# Fitting a minibinder to an SCP2 domain

The binder covers a largely helical surface on an SCP2 sterol-binding domain-containing protein from Acidithiobacillus. Leucines, methionines and phenylalanines give this patch a hydrophobic character, while lysines, an arginine and a glutamine offer polar partners.

Target sequence: MERFLSIPWMEAYAAHCSADEALAAALKGFNASIEYGWLDTDYPNVYLTLVNGLPHGVTETLPKKAQLRVHASRETWMRIHQRELSGKKAFLTQQLQFRGSMLTLLKYMDPFNATFRRMGDIPANF

The starting design is a 75-residue minibinder that meets this surface with its second and fourth helices.

Starting sequence: MSEFVREILPKLKELVREIQENNGSEEANSAVFRYFFEILNLPPEEKEEALEALEELAEDPEHGEILRELIKHVR

Structure prediction before any mutation:
């Protein structure tokens, strides 16, 4: 069982999401590096690069340009992983902090919400 | 005219314009999310009035793109 948002955890999570054909189709056209991070925990950020919605790398090294950034407290990430809190609701209540294009987030809100729900499919330590 | 239309809609219009022109700040993005949450929690009659006003504003090609996306998520 890997730590939440570690490289091996994120690799398993990204592979899991990309195997869902409907989700992959909904993310077509999305090209960005996403920074996943922590508000109150001393863990490194992890970066997932998507090209046409498909995973093209996971690193802890900052890409030249991380276009989207999502950060939460340890407790918020645990609630999302346990599906006690949806990603969409977490954004709306400011428990997930977002930086990046608002238009991009809104356009892809439904598939992003689905990816957050899928986090609970991959076991994690916090 | 509801309190939402009088008080909040003009503020939302200005924030959306700022975000579309300048990519927005973290503060502006947060404010848009707060208004989005308020719309989702309106009573049905007030929500319908809010949506009609938002749809009218969204016809503006300069300010409408974010509003059109927002409407999709509150209807």
């Amino acid at each position: 069982m890997e730590r939440f948002l570690s490289i091996p955890w994120m690799e398993a999570y990204a592979a899991h999401c990309s195997a869902d054909e409907a989700l992959a189709a909904a993310l077509k056209g999305f090209n960005a590096s996403i920074e996943y991070g922590w508000l109150d925990t001393d863990y490194p950020n992890v970066y997932l690069t998507l090209v046409n919605g498909l995973p093209h790398g996971v690193t802890e090294t900052l890409p030249k340009k991380a276009q989207l950034r999502v950060h939460a407290s340890r407790e918020t990430w645990m609630r999302i992983h346990q599906r006690e809190l949806s990603g969409k609701k977490a954004f709306l209540t400011q428990q997930l902090q977002f930086r990046g294009s608002m238009l991009t987030l809104l356009k892809y809100m439904d598939p992003f919400n689905a990816t957050f729900r899928r986090m609970g499919d991959i076991p994690a330590n916090f | 005219m509801s309190e939402f239309v009088r008080e909040i809609l003009p503020k939302l219009k200005e924030l959306v314009r700022e975000i579309q022109e300048n990519n927005g700040s973290e503060e502006a993005n947060s404010a848009v999310f707060r208004y989005f949450f308020e719309i989702l929690n309106l009573p049905p009659e007030e929500k319908e009035e809010a949506l009609e006003a938002l749809e009218e504003l969204a016809e503006d090609p300069e300010h409408g793109e974010i509003l059109r996306e927002l409407i999709k998520h509150v209807r």

Every structure and binding verdict here comes from computation, with no experimental measurement behind it. Each candidate is compared with its parent, the best design up to that point. The target residues discussed are numbered 88 and above, so lower numbers always belong to the binder.

## The polar border of the interface

Problem: Binder Ser30, on helix 2, rests against Gln94 in a target loop. What does Ser30Arg do?

Solution: Predicted affinity increases, and this candidate becomes the parent. Arg30 keeps the contact with Gln94, while binder Glu26 gains a salt bridge to target Arg99. The longer polar side chain may settle this end of the helix against the target.

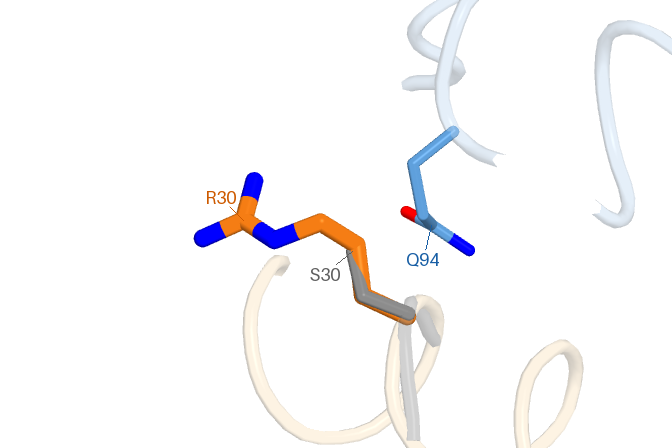
Ser30Arg beside target Gln94, with the old side chain in gray, the new one in orange and the target in blue. Throughout, dashed lines are the polar contacts of just the one model drawn; the discussion ignores those that don't recur across predictions.

Problem: Binder His73, on helix 4, hydrogen-bonds to the backbone of target Leu106 and lies against that residue and Met109. How does His73Arg fare?

Solution: It scores far below the parent and is dropped. The complex cannot be modelled reliably, so the new contacts are unknown. Possibly a long, charged arginine cannot reproduce the fit of the compact ring.

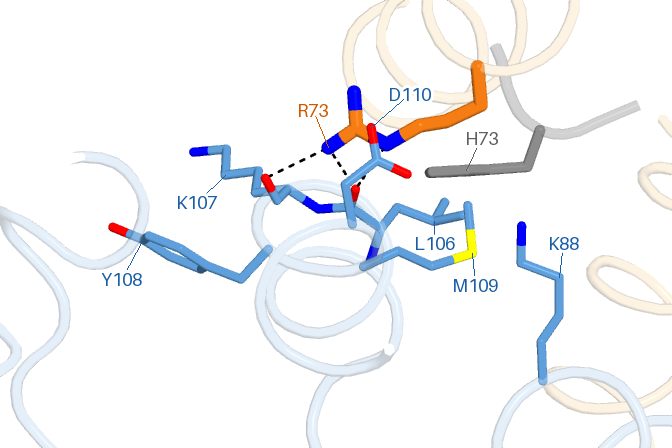
His73Arg with target Lys88 and the stretch from Leu106 to Asp110.

## Around target Leu92 and Leu106

Problem: Binder Leu70 only grazes target Leu106. Does Leu70Ile, which moves the side chain's branch point, make a difference?

Solution: The score is essentially unchanged, and the parent stays. Ile70 also grazes Leu106, while binder His73 stops nestling against it. This marginal site seems to accept either hydrophobic shape.

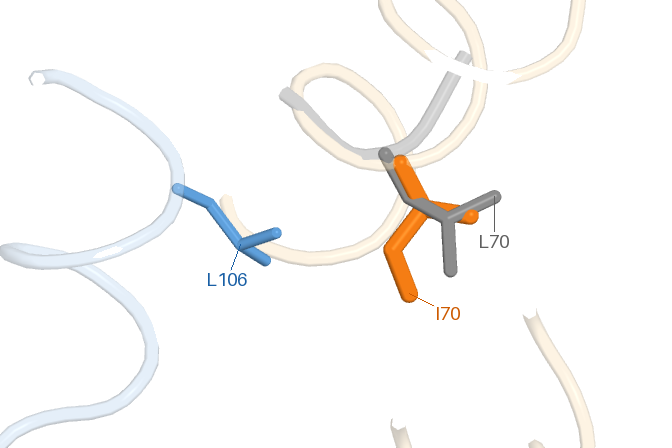
Leu70Ile near target Leu106.

Problem: Binder Leu40 makes glancing contact with target Leu92. What follows from Leu40Gln?

Solution: This is a poorer predicted binder, so leucine stays. Gln40 still brushes Leu92, and binder His73 gains contact with target Lys88. These contacts do not explain the decline.

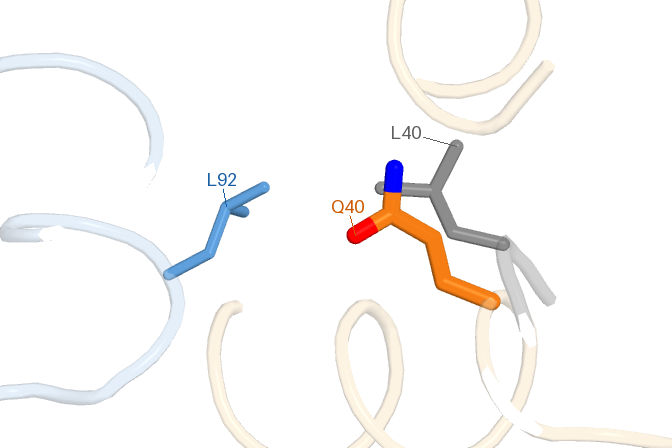
Leu40Gln near target Leu92.

Problem: Binder Glu69 lies against target Leu106 and Lys107. How does the aromatic replacement Glu69Trp compare?

Solution: Predicted affinity decreases sharply, and the candidate is discarded. No dependable binding arrangement emerges. Tryptophan may be too bulky here, and it removes a negative charge near the target's lysine.

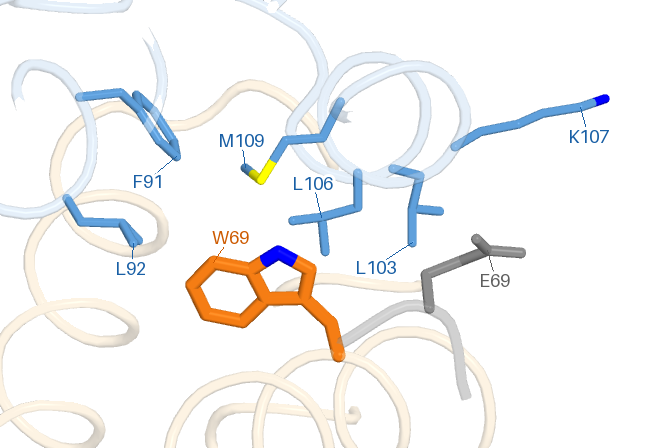
Glu69Trp among target residues including Leu103, Leu106 and Lys107.

Problem: Binder Val32 touches target Met102, and binder Phe36 contacts Leu92 and Leu106. What happens when Val32Ile and Phe36Pro arrive together?

Solution: The pair is far inferior by the score, and neither is kept. The binder's placement becomes uncertain. Proline is a plausible cause, since it removes the aromatic ring and lacks the backbone hydrogen that helices need, but the replacements are not tested separately.

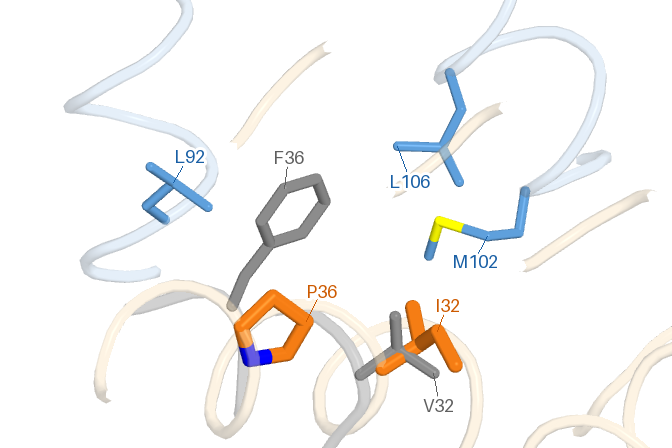
Val32Ile and Phe36Pro laid onto the parent's pose, with target Leu92, Met102 and Leu106.

## Target Leu103 and the Gln94 loop

Problem: Binder Ile66 sits against target Leu103. What is the effect of Ile66Val, which removes one carbon?

Solution: The candidate scores below the parent and is set aside. Val66 only skims Met102, Leu103 and Leu106. Binder Ile19 gains contact with Met102, but Asn29 loses its hydrogen bond to the target's Gly100 backbone, and Phe33 loses touch with target Phe91 and Met109. A shorter side chain on helix 4 may shift how helix 2 sits.

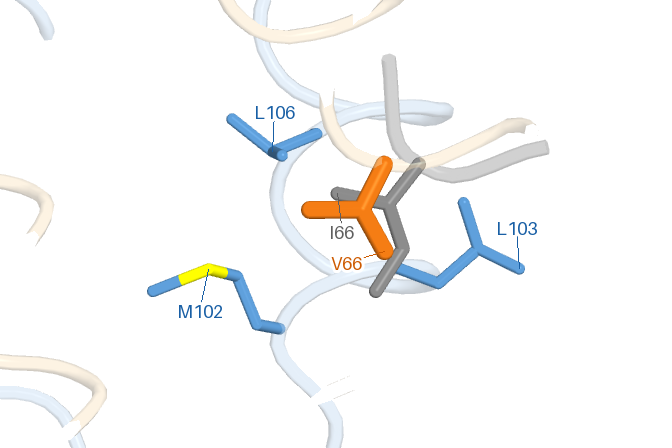
Ile66Val with target Met102, Leu103 and Leu106.

Problem: Binder Arg30 contacts target Gln94. How does the hydrophobic replacement Arg30Leu do?

Solution: Predicted affinity decreases, so arginine remains. Leu30 still meets Gln94, but binder Phe33 parts from target Met109, and binder Glu65 loses its salt bridge to Lys107. Simply touching Gln94 appears insufficient, and a polar partner may suit its amide better.

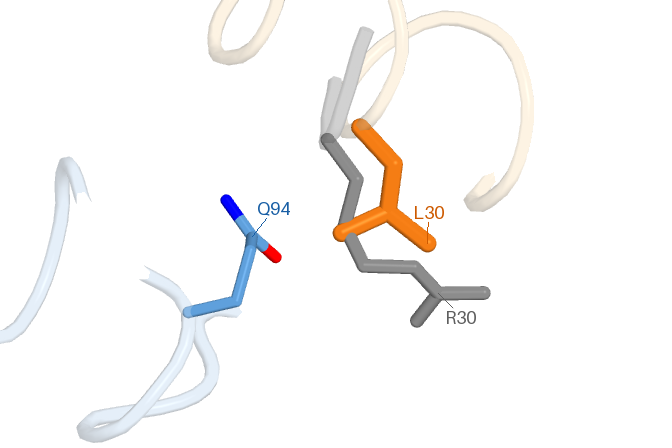
Arg30Leu beside target Gln94.

## The contact face of helix 2

Problem: Binder Glu26 forms a salt bridge with target Arg99, while Phe33 contacts target Phe91, Leu92, Phe98, Met102, Leu105 and Met109. What comes of shrinking both with Glu26Asp and Phe33Leu?

Solution: The candidate is superior by the score and becomes the parent. Asp26 preserves the salt bridge. Leu33 touches only Met102 and Leu105, binder Phe36 now reaches Met109, and His73 fits less closely against Leu106. The smaller residues may let the helix seat more comfortably, although neither can be credited alone. A longer list of contacts need not mean a better fit.

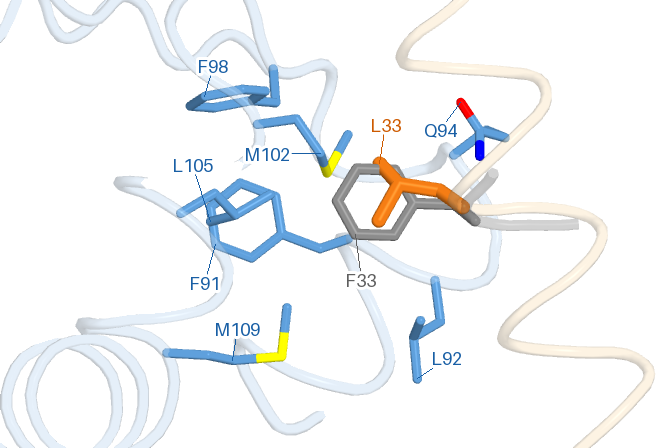
Phe33Leu among target residues including Phe91, Leu92, Met102 and Leu105.

Problem: Binder Phe37 lies against target Leu92 and Thr93. What does adding a hydroxyl through Phe37Tyr change?

Solution: The result is a better predicted binder, which is carried forward. Tyr37 keeps both contacts, and binder Ile66 gains one with target Met102. Tyrosine may suit a partly exposed site, though no hydrogen bond from its hydroxyl is seen.

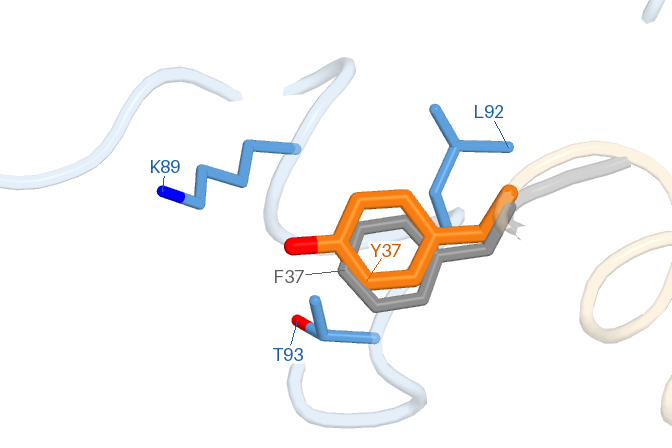
Phe37Tyr with target Lys89, Leu92 and Thr93.

## Outside the contact face

Problem: Binder Gly64, on helix 4, has no consistent contact with the target. Does Gly64Asn matter?

Solution: It scores about level with the parent, which is retained. Asn64 likewise finds no regular partner. Binder Val32 loses contact with target Met102, and Glu69 with Leu103, at no evident cost.

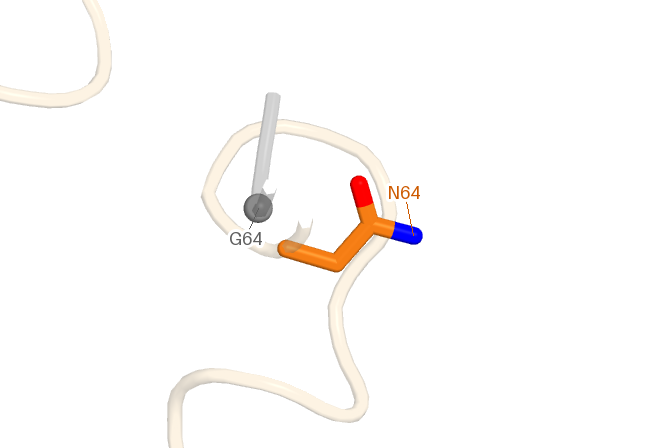
Gly64Asn, with no target residue close enough to draw.

Problem: Binder Tyr35, on helix 2, also lacks a persistent target contact. Does Tyr35Gln matter?

Solution: Predicted affinity decreases greatly, and tyrosine stays. Gln35 remains off the interface; binder Ile66 loses target Met102, while Glu65 gains a salt bridge to Lys107. These shifts hardly explain so large a drop. The ring may support the binder's own fold.

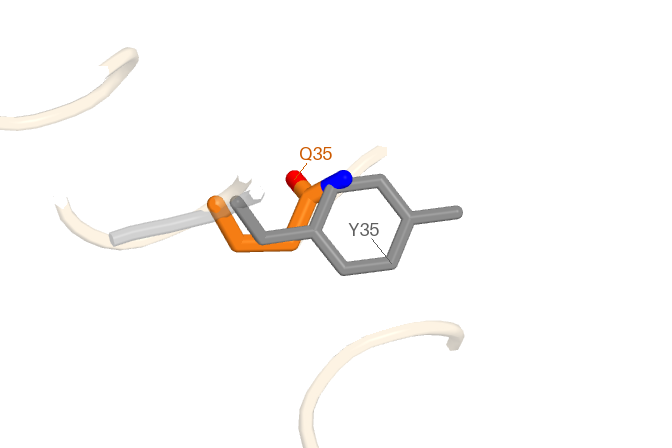
Tyr35Gln, with no target residue within drawing range.

## Around target Met102

Problem: Binder Ile66 now touches both Met102 and Leu103 of the target. How does Ile66Arg compare?

Solution: It is far inferior by the score and is not kept. The model cannot place it with confidence. Together with the valine result, this suggests that the site needs a hydrophobic side chain of sufficient size.

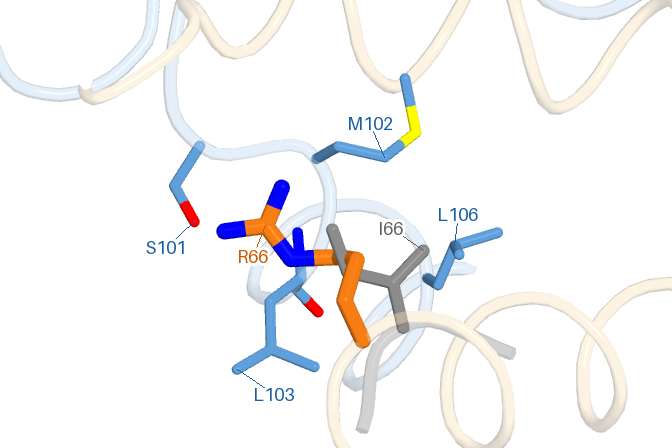
Ile66Arg laid onto the parent's pose, with target Ser101, Met102, Leu103 and Leu106.

Problem: Binder Val32 also rests on target Met102. What does Val32Glu do?

Solution: It gives a much poorer predicted binder, so valine remains. Glu32 still touches Met102. Binder Leu33 and Tyr37 reach target Phe91, with Tyr37 hydrogen-bonding to its backbone, but Asn29, Arg30 and Leu33 lose their close fit with Met102, Gln94 and Leu105, respectively. A charge beside the nonpolar methionine is probably costly and may displace the helix.

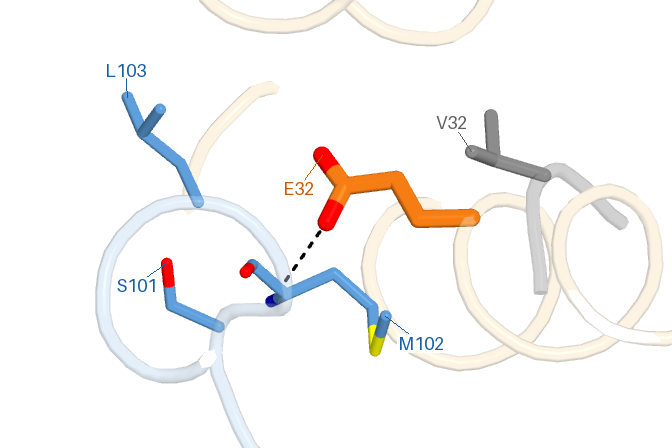
Val32Glu, with the parent laid onto the new pose, beside target Ser101, Met102 and Leu103.

## Along target Leu92 to Gln94

Problem: In this parent, binder Arg30 lies against target Gln94 and makes a backbone hydrogen bond with it. What does Arg30Ser, a return to the starting residue, do now?

Solution: The candidate falls far below the parent in score and is rejected. Ser30 scarcely reaches Gln94. Binder Asn29 loses its hydrogen bond to Gly100, Val32 its contact with Met102, and Leu33 its contact with Leu105. Arginine seems to help position this whole stretch, consistent with its earlier advantage over serine and leucine.

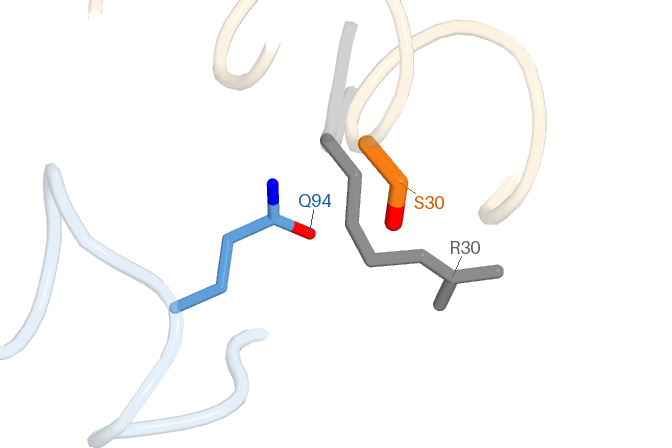
Arg30Ser beside target Gln94.

Problem: Binder Tyr37 covers target Leu92 and Thr93, while Leu40 lightly brushes Leu92. How do Tyr37Ala and Leu40Val fare together?

Solution: Predicted affinity decreases steeply, and the parent stands. Ala37 just grazes Leu92, and Val40 has no lasting target contact. Binder Val32, Leu33 and Phe36 lose Met102, Leu105 and Leu92, respectively, although Leu70 gains Leu106 and Glu65 bridges to Lys107. Reduced coverage of Leu92 is a likely cause, but each replacement's share is unknown.

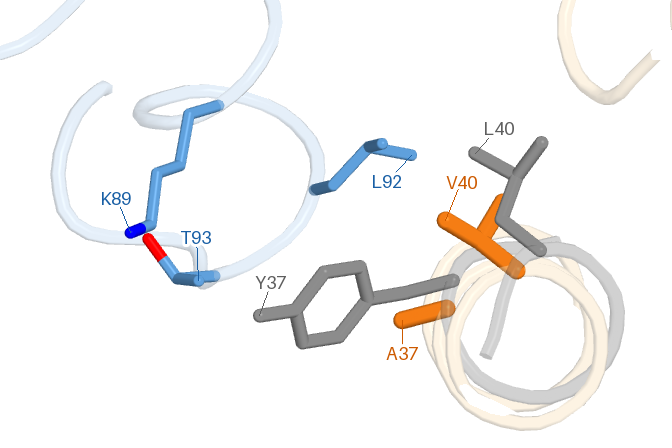
Tyr37Ala and Leu40Val with target Lys89, Leu92 and Thr93.

## The whole interface

The best design carries Glu26Asp, Ser30Arg, Phe33Leu and Phe37Tyr. It scores far above the starting design, and its interface is predicted with confidence.

Final sequence: MSEFVREILPKLKELVREIQENNGSDEANRAVLRYFYEILNLPPEEKEEALEALEELAEDPEHGEILRELIKHVR

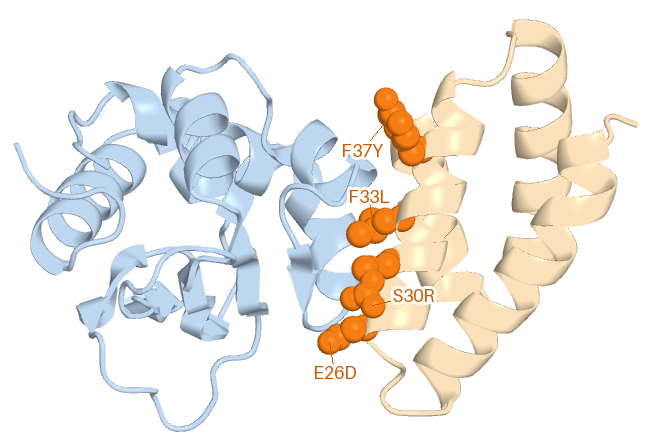
The final complex, with the target in pale blue, the binder in pale orange and the side chains that differ from the start as orange spheres.

The predictions favor a hydrophobic center in which binder Val32, Leu33, Phe36 and Ile66 cover target Leu92, Met102, Leu103, Leu105, Leu106 and Met109. Beside it, they prefer tyrosine to phenylalanine at binder position 37, against Leu92 and Thr93.

Around that center, the favored design places polar binder residues: an acid at 26 for target Arg99, Asn29 for the Gly100 backbone, Arg30 for Gln94, Glu69 beside Lys107, and His73 for the Leu106 backbone. The predictions also favor keeping binder Tyr35 and Leu40, despite their having little or no target contact.

They disfavor charge at binder positions 32 and 66, shorter residues at 30 and 66, tryptophan at 69 and arginine at 73. Paired replacements also caution against proline within helix 2 and against trimming 37 and 40 together. A salt bridge from binder Glu65 to target Lys107 appears in several much poorer predicted binders, so it seems no substitute for a well-seated hydrophobic center.